A shallow protein surface poses an awkward chemical problem: a binder has to cover its exposed hydrocarbon without stranding the nearby polar groups away from water. The site here, on 3-dehydroquinate dehydratase from Notoacmeibacter, mixed greasy side chains with tiny residues, open backbone and charges. The binder was a helical miniprotein of 79 residues.

Target sequence: MKLAVVSSPVPGQVNAVLSNVALYLEQRSWRLAGLVQSDVDRPDRRHADMHVRVLPNGETFRISQDLGSNSRGCRLDTASLEAAVGIVTEAMSGDIDLLIVNKFGKQEAQGGGFHALIGEAVLRGIPVLTAVNNLNRAAFDDFSGGLAHELPAVEEDILGWLSKSRVGRAA

Starting binder: MDKKDAKKELEKILEEMIIGGIDPKEGLKKLIEAYNVSPDEMRLIYSFLAEKFKKLNKKHGTKYNLAELKKVIEEIIKE

Every structure and every effect on binding described here came from a computational prediction, and none from an experiment.

At the start, the binder's third helix lay along a target helix bearing H115, A116, G119, E120, V122 and L123. Binder residues L10, Y35, V37, I45 and F48 gathered around the target's L123, while the binder's K3 formed a salt bridge with the target's D95. Each mutant was compared with the parent sequence, meaning the best design up to that point.

## Mutant 1: Y35H/L44T

With Y35H/L44T, predicted binding was weaker. On the binder's second helix, H35 still touched the target's L123, as tyrosine had. On the third, L44 had rested against the target's M1, V122, F143 and S144, whereas T44 lost S144 and gained a hydrogen bond to the F143 backbone. A salt bridge also appeared between binder E41 and target R169. Both swaps put smaller, more polar groups against hydrocarbon, which may have outweighed the new bonds, but their effects could not be separated.

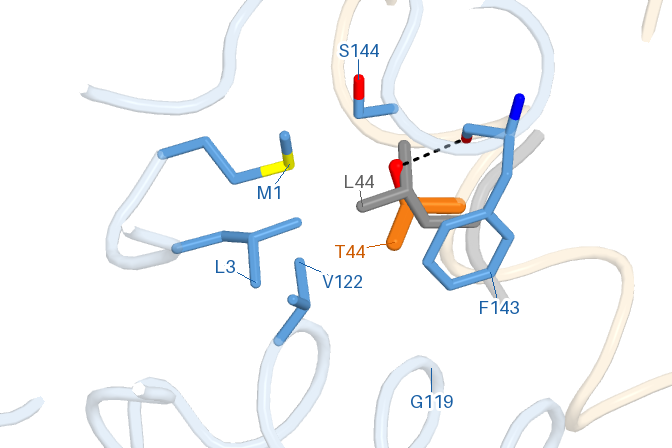
L44T near target M1, V122, F143 and S144, with the old side chain gray, the new one orange and target residues blue. Each close-up shows one of several predicted models, with close polar atoms joined by dashes; only those that persist from model to model count as bonds in the text.

## Mutant 2: E51W

E51W made predicted binding much weaker. Tryptophan, on the third helix, touched the target's A116 just as glutamate had, so the large ring found no new partner. Meanwhile binder V37 lost target L123, and binder S47 lost A116. The bulk may have nudged the binder out of its seat.

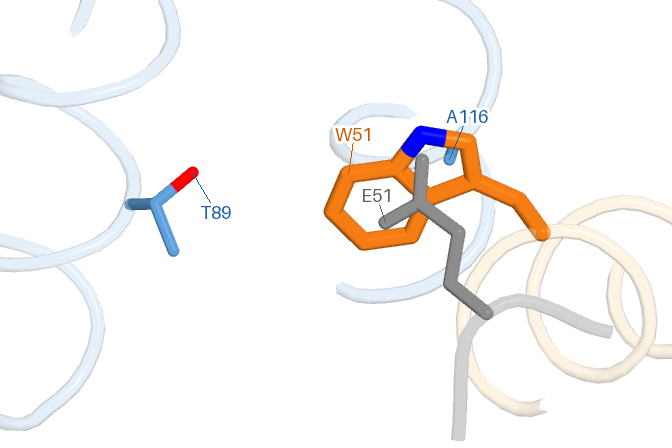
E51W beside target T89 and A116.

## Mutant 3: L44N

Predicted binding fell sharply with L44N alone. The mutant could not be placed reliably on the target, leaving no new contacts to interpret. Leucine had covered the target's M1, V122 and F143, and a small amide that favors water was probably a poor substitute on so greasy a patch.

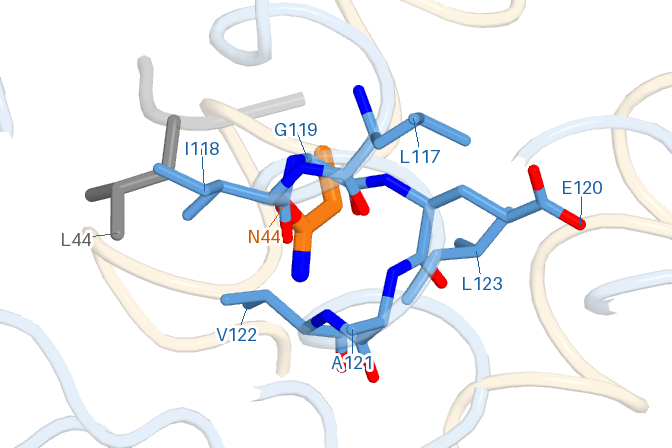
L44N laid onto the parent's pose, with target residues L117 through L123.

## Mutant 4: L44I/F48Y

The pair L44I/F48Y improved predicted binding. Isoleucine kept all of leucine's partners and also reached the target's I118. One helical turn along, tyrosine lay over target A116, G119, E120 and L123, as phenylalanine had. Binder D40 and R43 also picked up target L147 and F143, respectively.

The different branching of isoleucine may have fitted better, and tyrosine offered a hydroxyl while keeping a flat ring over the glycine, but neither swap could be credited alone. Both were carried forward in the new parent sequence.

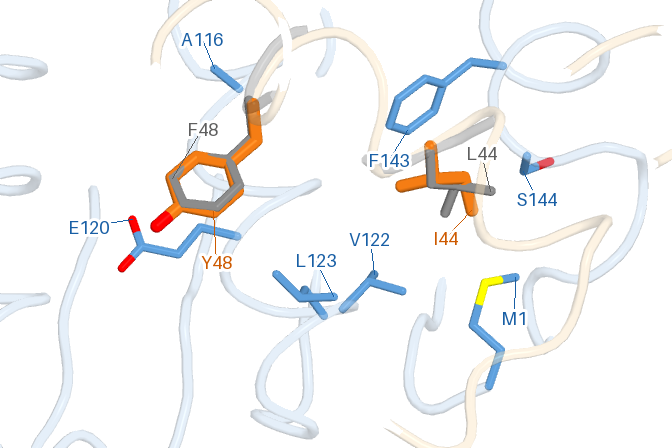
L44I/F48Y among target M1, A116, E120, V122, L123, F143 and S144.

## Mutant 5: Y35H/I44V

For Y35H/I44V, predicted binding was greatly reduced. H35 again stayed against the target's L123. Valine, a carbon shorter than isoleucine, kept target M1, V122, F143 and S144 but no longer reached I118, and binder R43 lost F143. Thinner hydrophobic cover was a plausible cause, although histidine had now featured in both weakened double mutants and could have been responsible too.

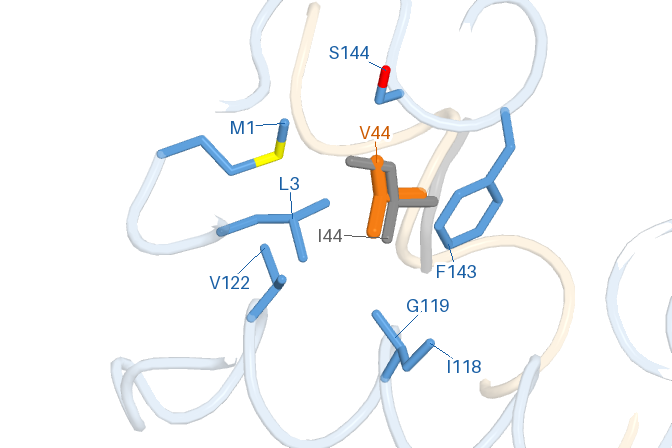
I44V with target M1, I118, V122, F143 and S144.

## Mutant 6: E41M/R43V

E41M/R43V left predicted binding essentially unchanged. Methionine met the target's M1 and V122, as glutamate had, suggesting that the carbon chain mattered more than the charge. Valine only grazed target D142, F143 and G145, where arginine had leaned on F143. Binder I44 also lost target I118, so that contact alone seemed unlikely to explain the previous drop. The parent sequence was kept.

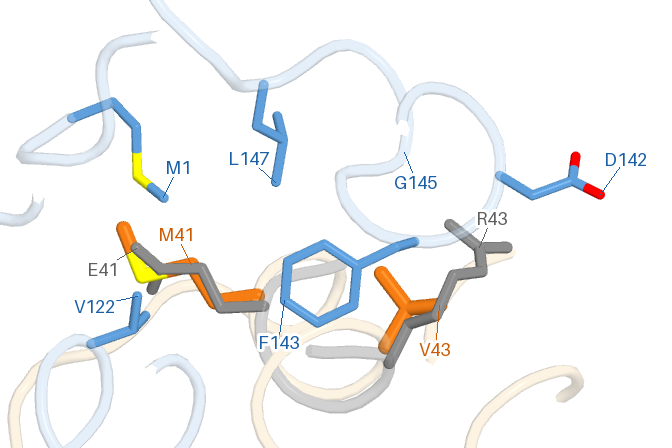
E41M/R43V near target M1, V122, D142, F143, G145 and L147.

## Mutant 7: I45S

Much weaker predicted binding followed I45S. From the middle of the binder's interface, isoleucine had pressed against the target's V122 and L123. Serine gave up both and instead made a hydrogen bond to the backbone of target G119. That bond apparently could not repay the lost hydrophobic burial, since serine could already form such bonds with water.

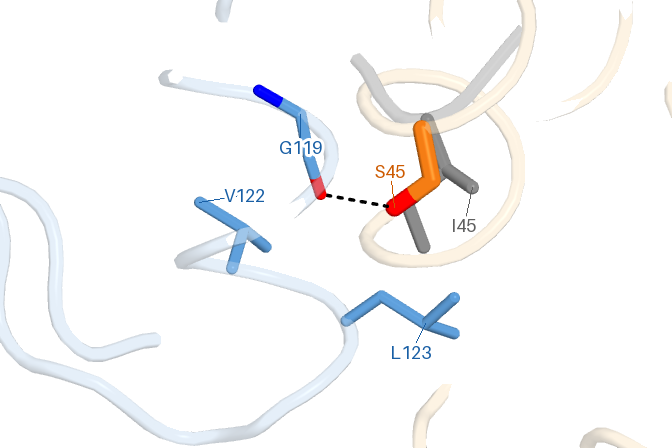
I45S facing target G119, V122 and L123.

## Mutant 8: Y35F

Y35F gave stronger predicted binding. The ring touched the target's L123 before and after, and only the hydroxyl was removed. Binder R43 lost target F143, Y48 lost A116, and K3 was no longer close to the like charge of R124.

The contacts offered no clear explanation, but a wholly nonpolar ring may have suited the leucine better, which would also fit the poor showing of the histidine mutants. F35 joined I44 and Y48 in the parent sequence.

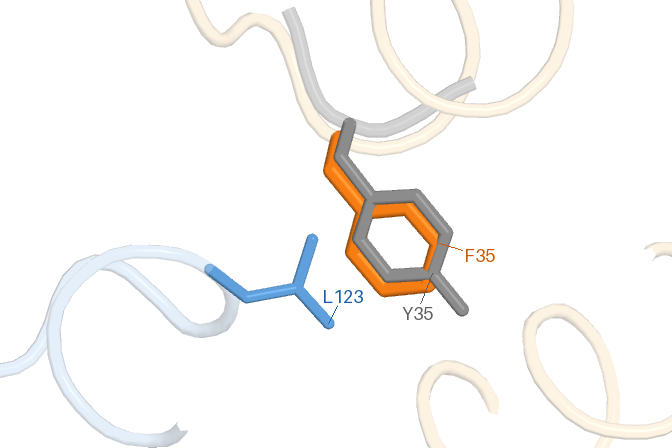
Y35F next to target L123.

## Mutant 9: I45S

When I45S was tried on this new parent, predicted binding was again greatly reduced. Serine once more traded the target's V122 and L123 for a hydrogen bond to the G119 backbone, and binder K3 slipped off target S93 and G94. The same result in both backgrounds strengthened the case for a sizeable hydrophobe here.

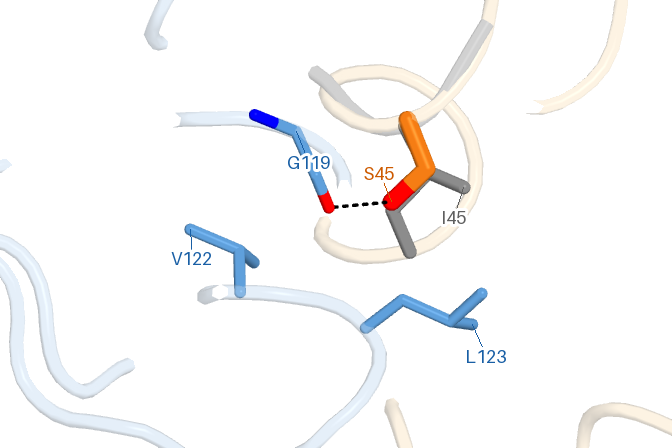
I45S in the F35 background, with target G119, V122 and L123.

## Mutant 10: K29R

Predicted binding was about the same with K29R. Neither lysine nor arginine at this position on the second helix made a lasting contact with the target. The swap preserved a positive charge away from the interface, so there was probably little for the target to sense.

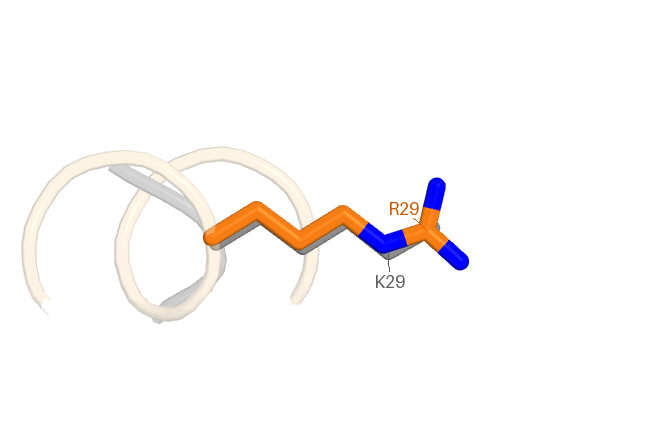
K29R, with no target residue near enough to be drawn.

## Mutant 11: D40F

D40F made no appreciable difference to predicted binding. Near the start of the third helix, aspartate had touched the target's L147, and phenylalanine spread over S144 and G145 as well. Binder I44 lost S144, however, while Y48 regained A116. The ring may simply have redistributed contact at the rim, and it was not carried forward.

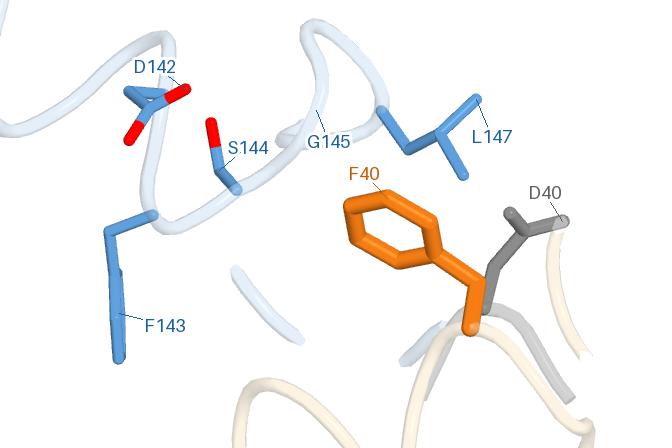
D40F alongside target D142, F143, S144, G145 and L147.

## Mutant 12: L10Q

With L10Q, predicted binding became far weaker. Glutamine, on the first helix, still reached the target's L123, but it brought a polar amide into a hydrophobic cluster. Binder K3, on the same helix, lost target S93 and G94. Leucine may therefore have both covered L123 and helped hold its own helix in position.

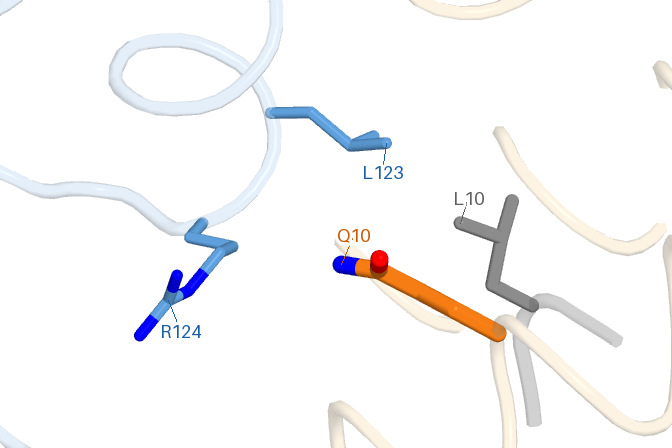
L10Q near target L123 and R124.

## Mutant 13: E51Q

The swap E51Q left predicted binding effectively unchanged. Glutamine touched the target's A116 as glutamate had, and nothing else shifted. Because the shape was nearly preserved, this suggested that the negative charge contributed little, and that tryptophan's trouble had been its size.

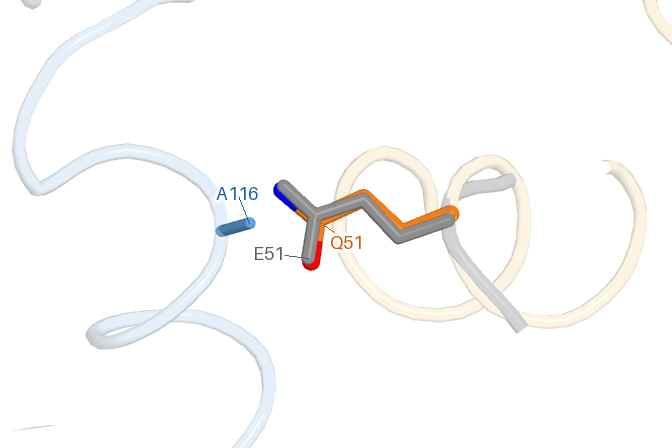
E51Q beside target A116.

## Mutant 14: R43K/N65D

R43K/N65D reduced predicted binding. Arginine had only brushed the target's D142, F143 and G145, whereas lysine formed a salt bridge with D142 and a hydrogen bond to its backbone. Position 65, in a binder loop, had no stable target contact as either residue.

The contacts did not account for the decline. Exposed salt bridges often earn little, and D65 could have affected the binder's own loop, but neither swap was tested alone.

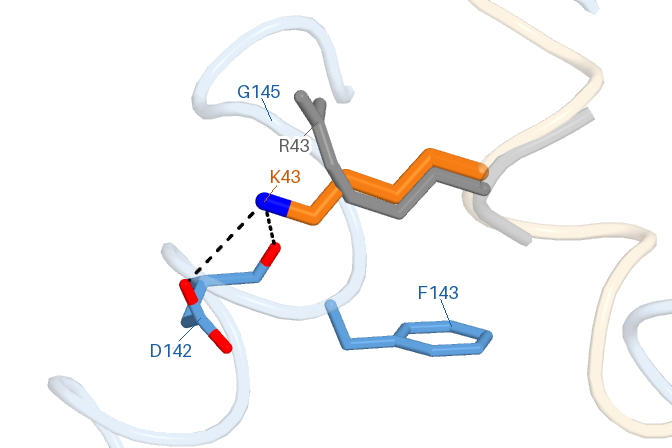
R43K with target D142, F143 and G145.

## Mutant 15: K3R/S47V

Predicted binding was weaker for K3R/S47V. Arginine kept lysine's salt bridge to the target's D95 and its contacts with S93 and G94, adding a hydrogen bond to the S93 backbone. On the third helix, valine touched target H115 and A116 but could not make serine's hydrogen bond to H115. Losing that bond was a plausible cost, though the bulkier arginine could not be ruled out.

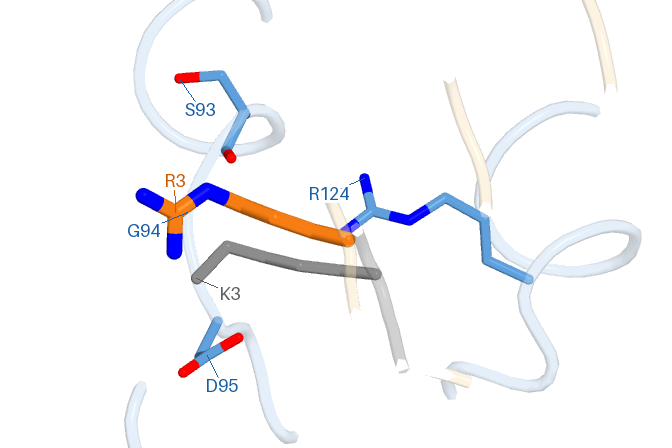
K3R near target S93, G94, D95 and R124.

## Mutant 16: E51V

After E51V, predicted binding stayed about level. The shorter valine scarcely reached the target's A116, and binder K3 gained a hydrogen bond to the backbone of target G94. With glutamate, glutamine and valine performing alike, position 51 appeared to supply little binding, while still being able to interfere when bulky.

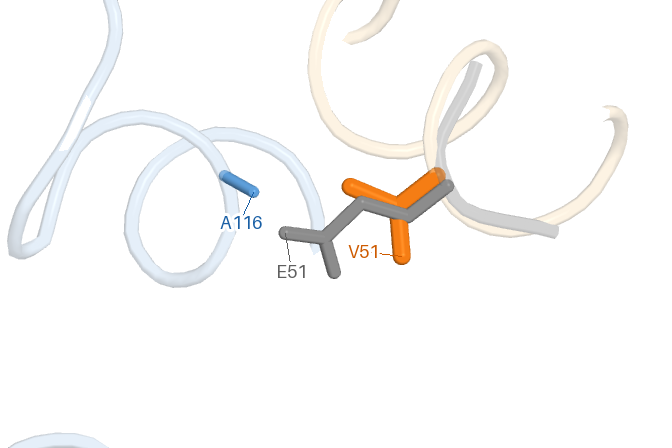
E51V opposite target A116.

## Mutant 17: L10V

L10V reduced predicted binding severely. Valine remained in touch with the target's L123, yet binder K3 lost target S93 and G94, as it had with glutamine. Being nonpolar was evidently not enough. Leucine's length and shape probably filled this space better, and valine's lower preference for helices may have added to the cost.

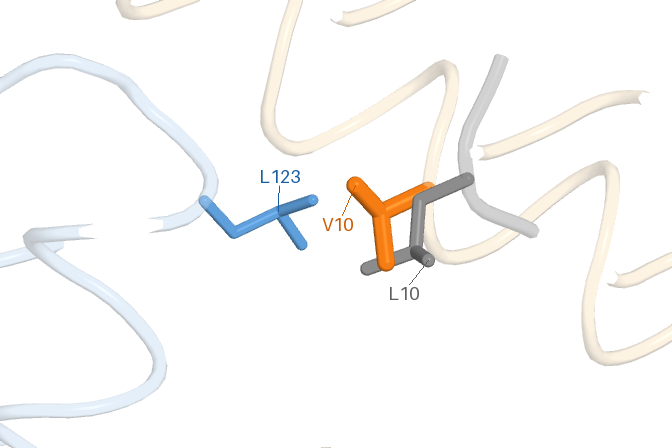
L10V next to target L123.

## The best design

The best design was mutant 8, which carried Y35F/L44I/F48Y. Its predicted binding was much stronger than that of the starting binder, and its interface was modelled with confidence.

Final binder: MDKKDAKKELEKILEEMIIGGIDPKEGLKKLIEAFNVSPDEMRIIYSYLAEKFKKLNKKHGTKYNLAELKKVIEEIIKE

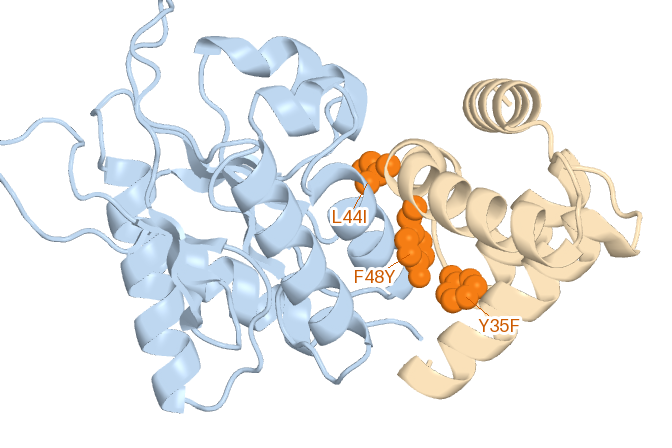
The whole final complex, with the target pale blue, the binder pale orange and the side chains that differ from the start as orange spheres.

## What this target wanted

Above all, the predictions favored well-fitted hydrophobic cover for the target's V122 and L123. That meant leucine at binder position 10, isoleucine at 45 and phenylalanine at 35, with the unvaried V37 alongside. Isoleucine at 44, against target M1, V122 and F143, and tyrosine at 48, over target G119, E120 and L123, were favored as a pair.

Around that core, the best design retained binder S47 for its hydrogen bond to target H115 and binder K3 for its salt bridge to target D95, although neither was tested alone. Binder positions 29, 40 and 51 tolerated swaps without predicted gain, as did 41 and 43 when changed together.

The predictions argued against polar or shortened side chains at binder positions 10, 44 and 45, against tryptophan at 51, and less certainly against histidine at 35. New hydrogen bonds and salt bridges never rescued a mutant that had thinned the core. What the predictions favored was nonpolar side chains of the right size and shape at the center, with polar contacts left to the rim.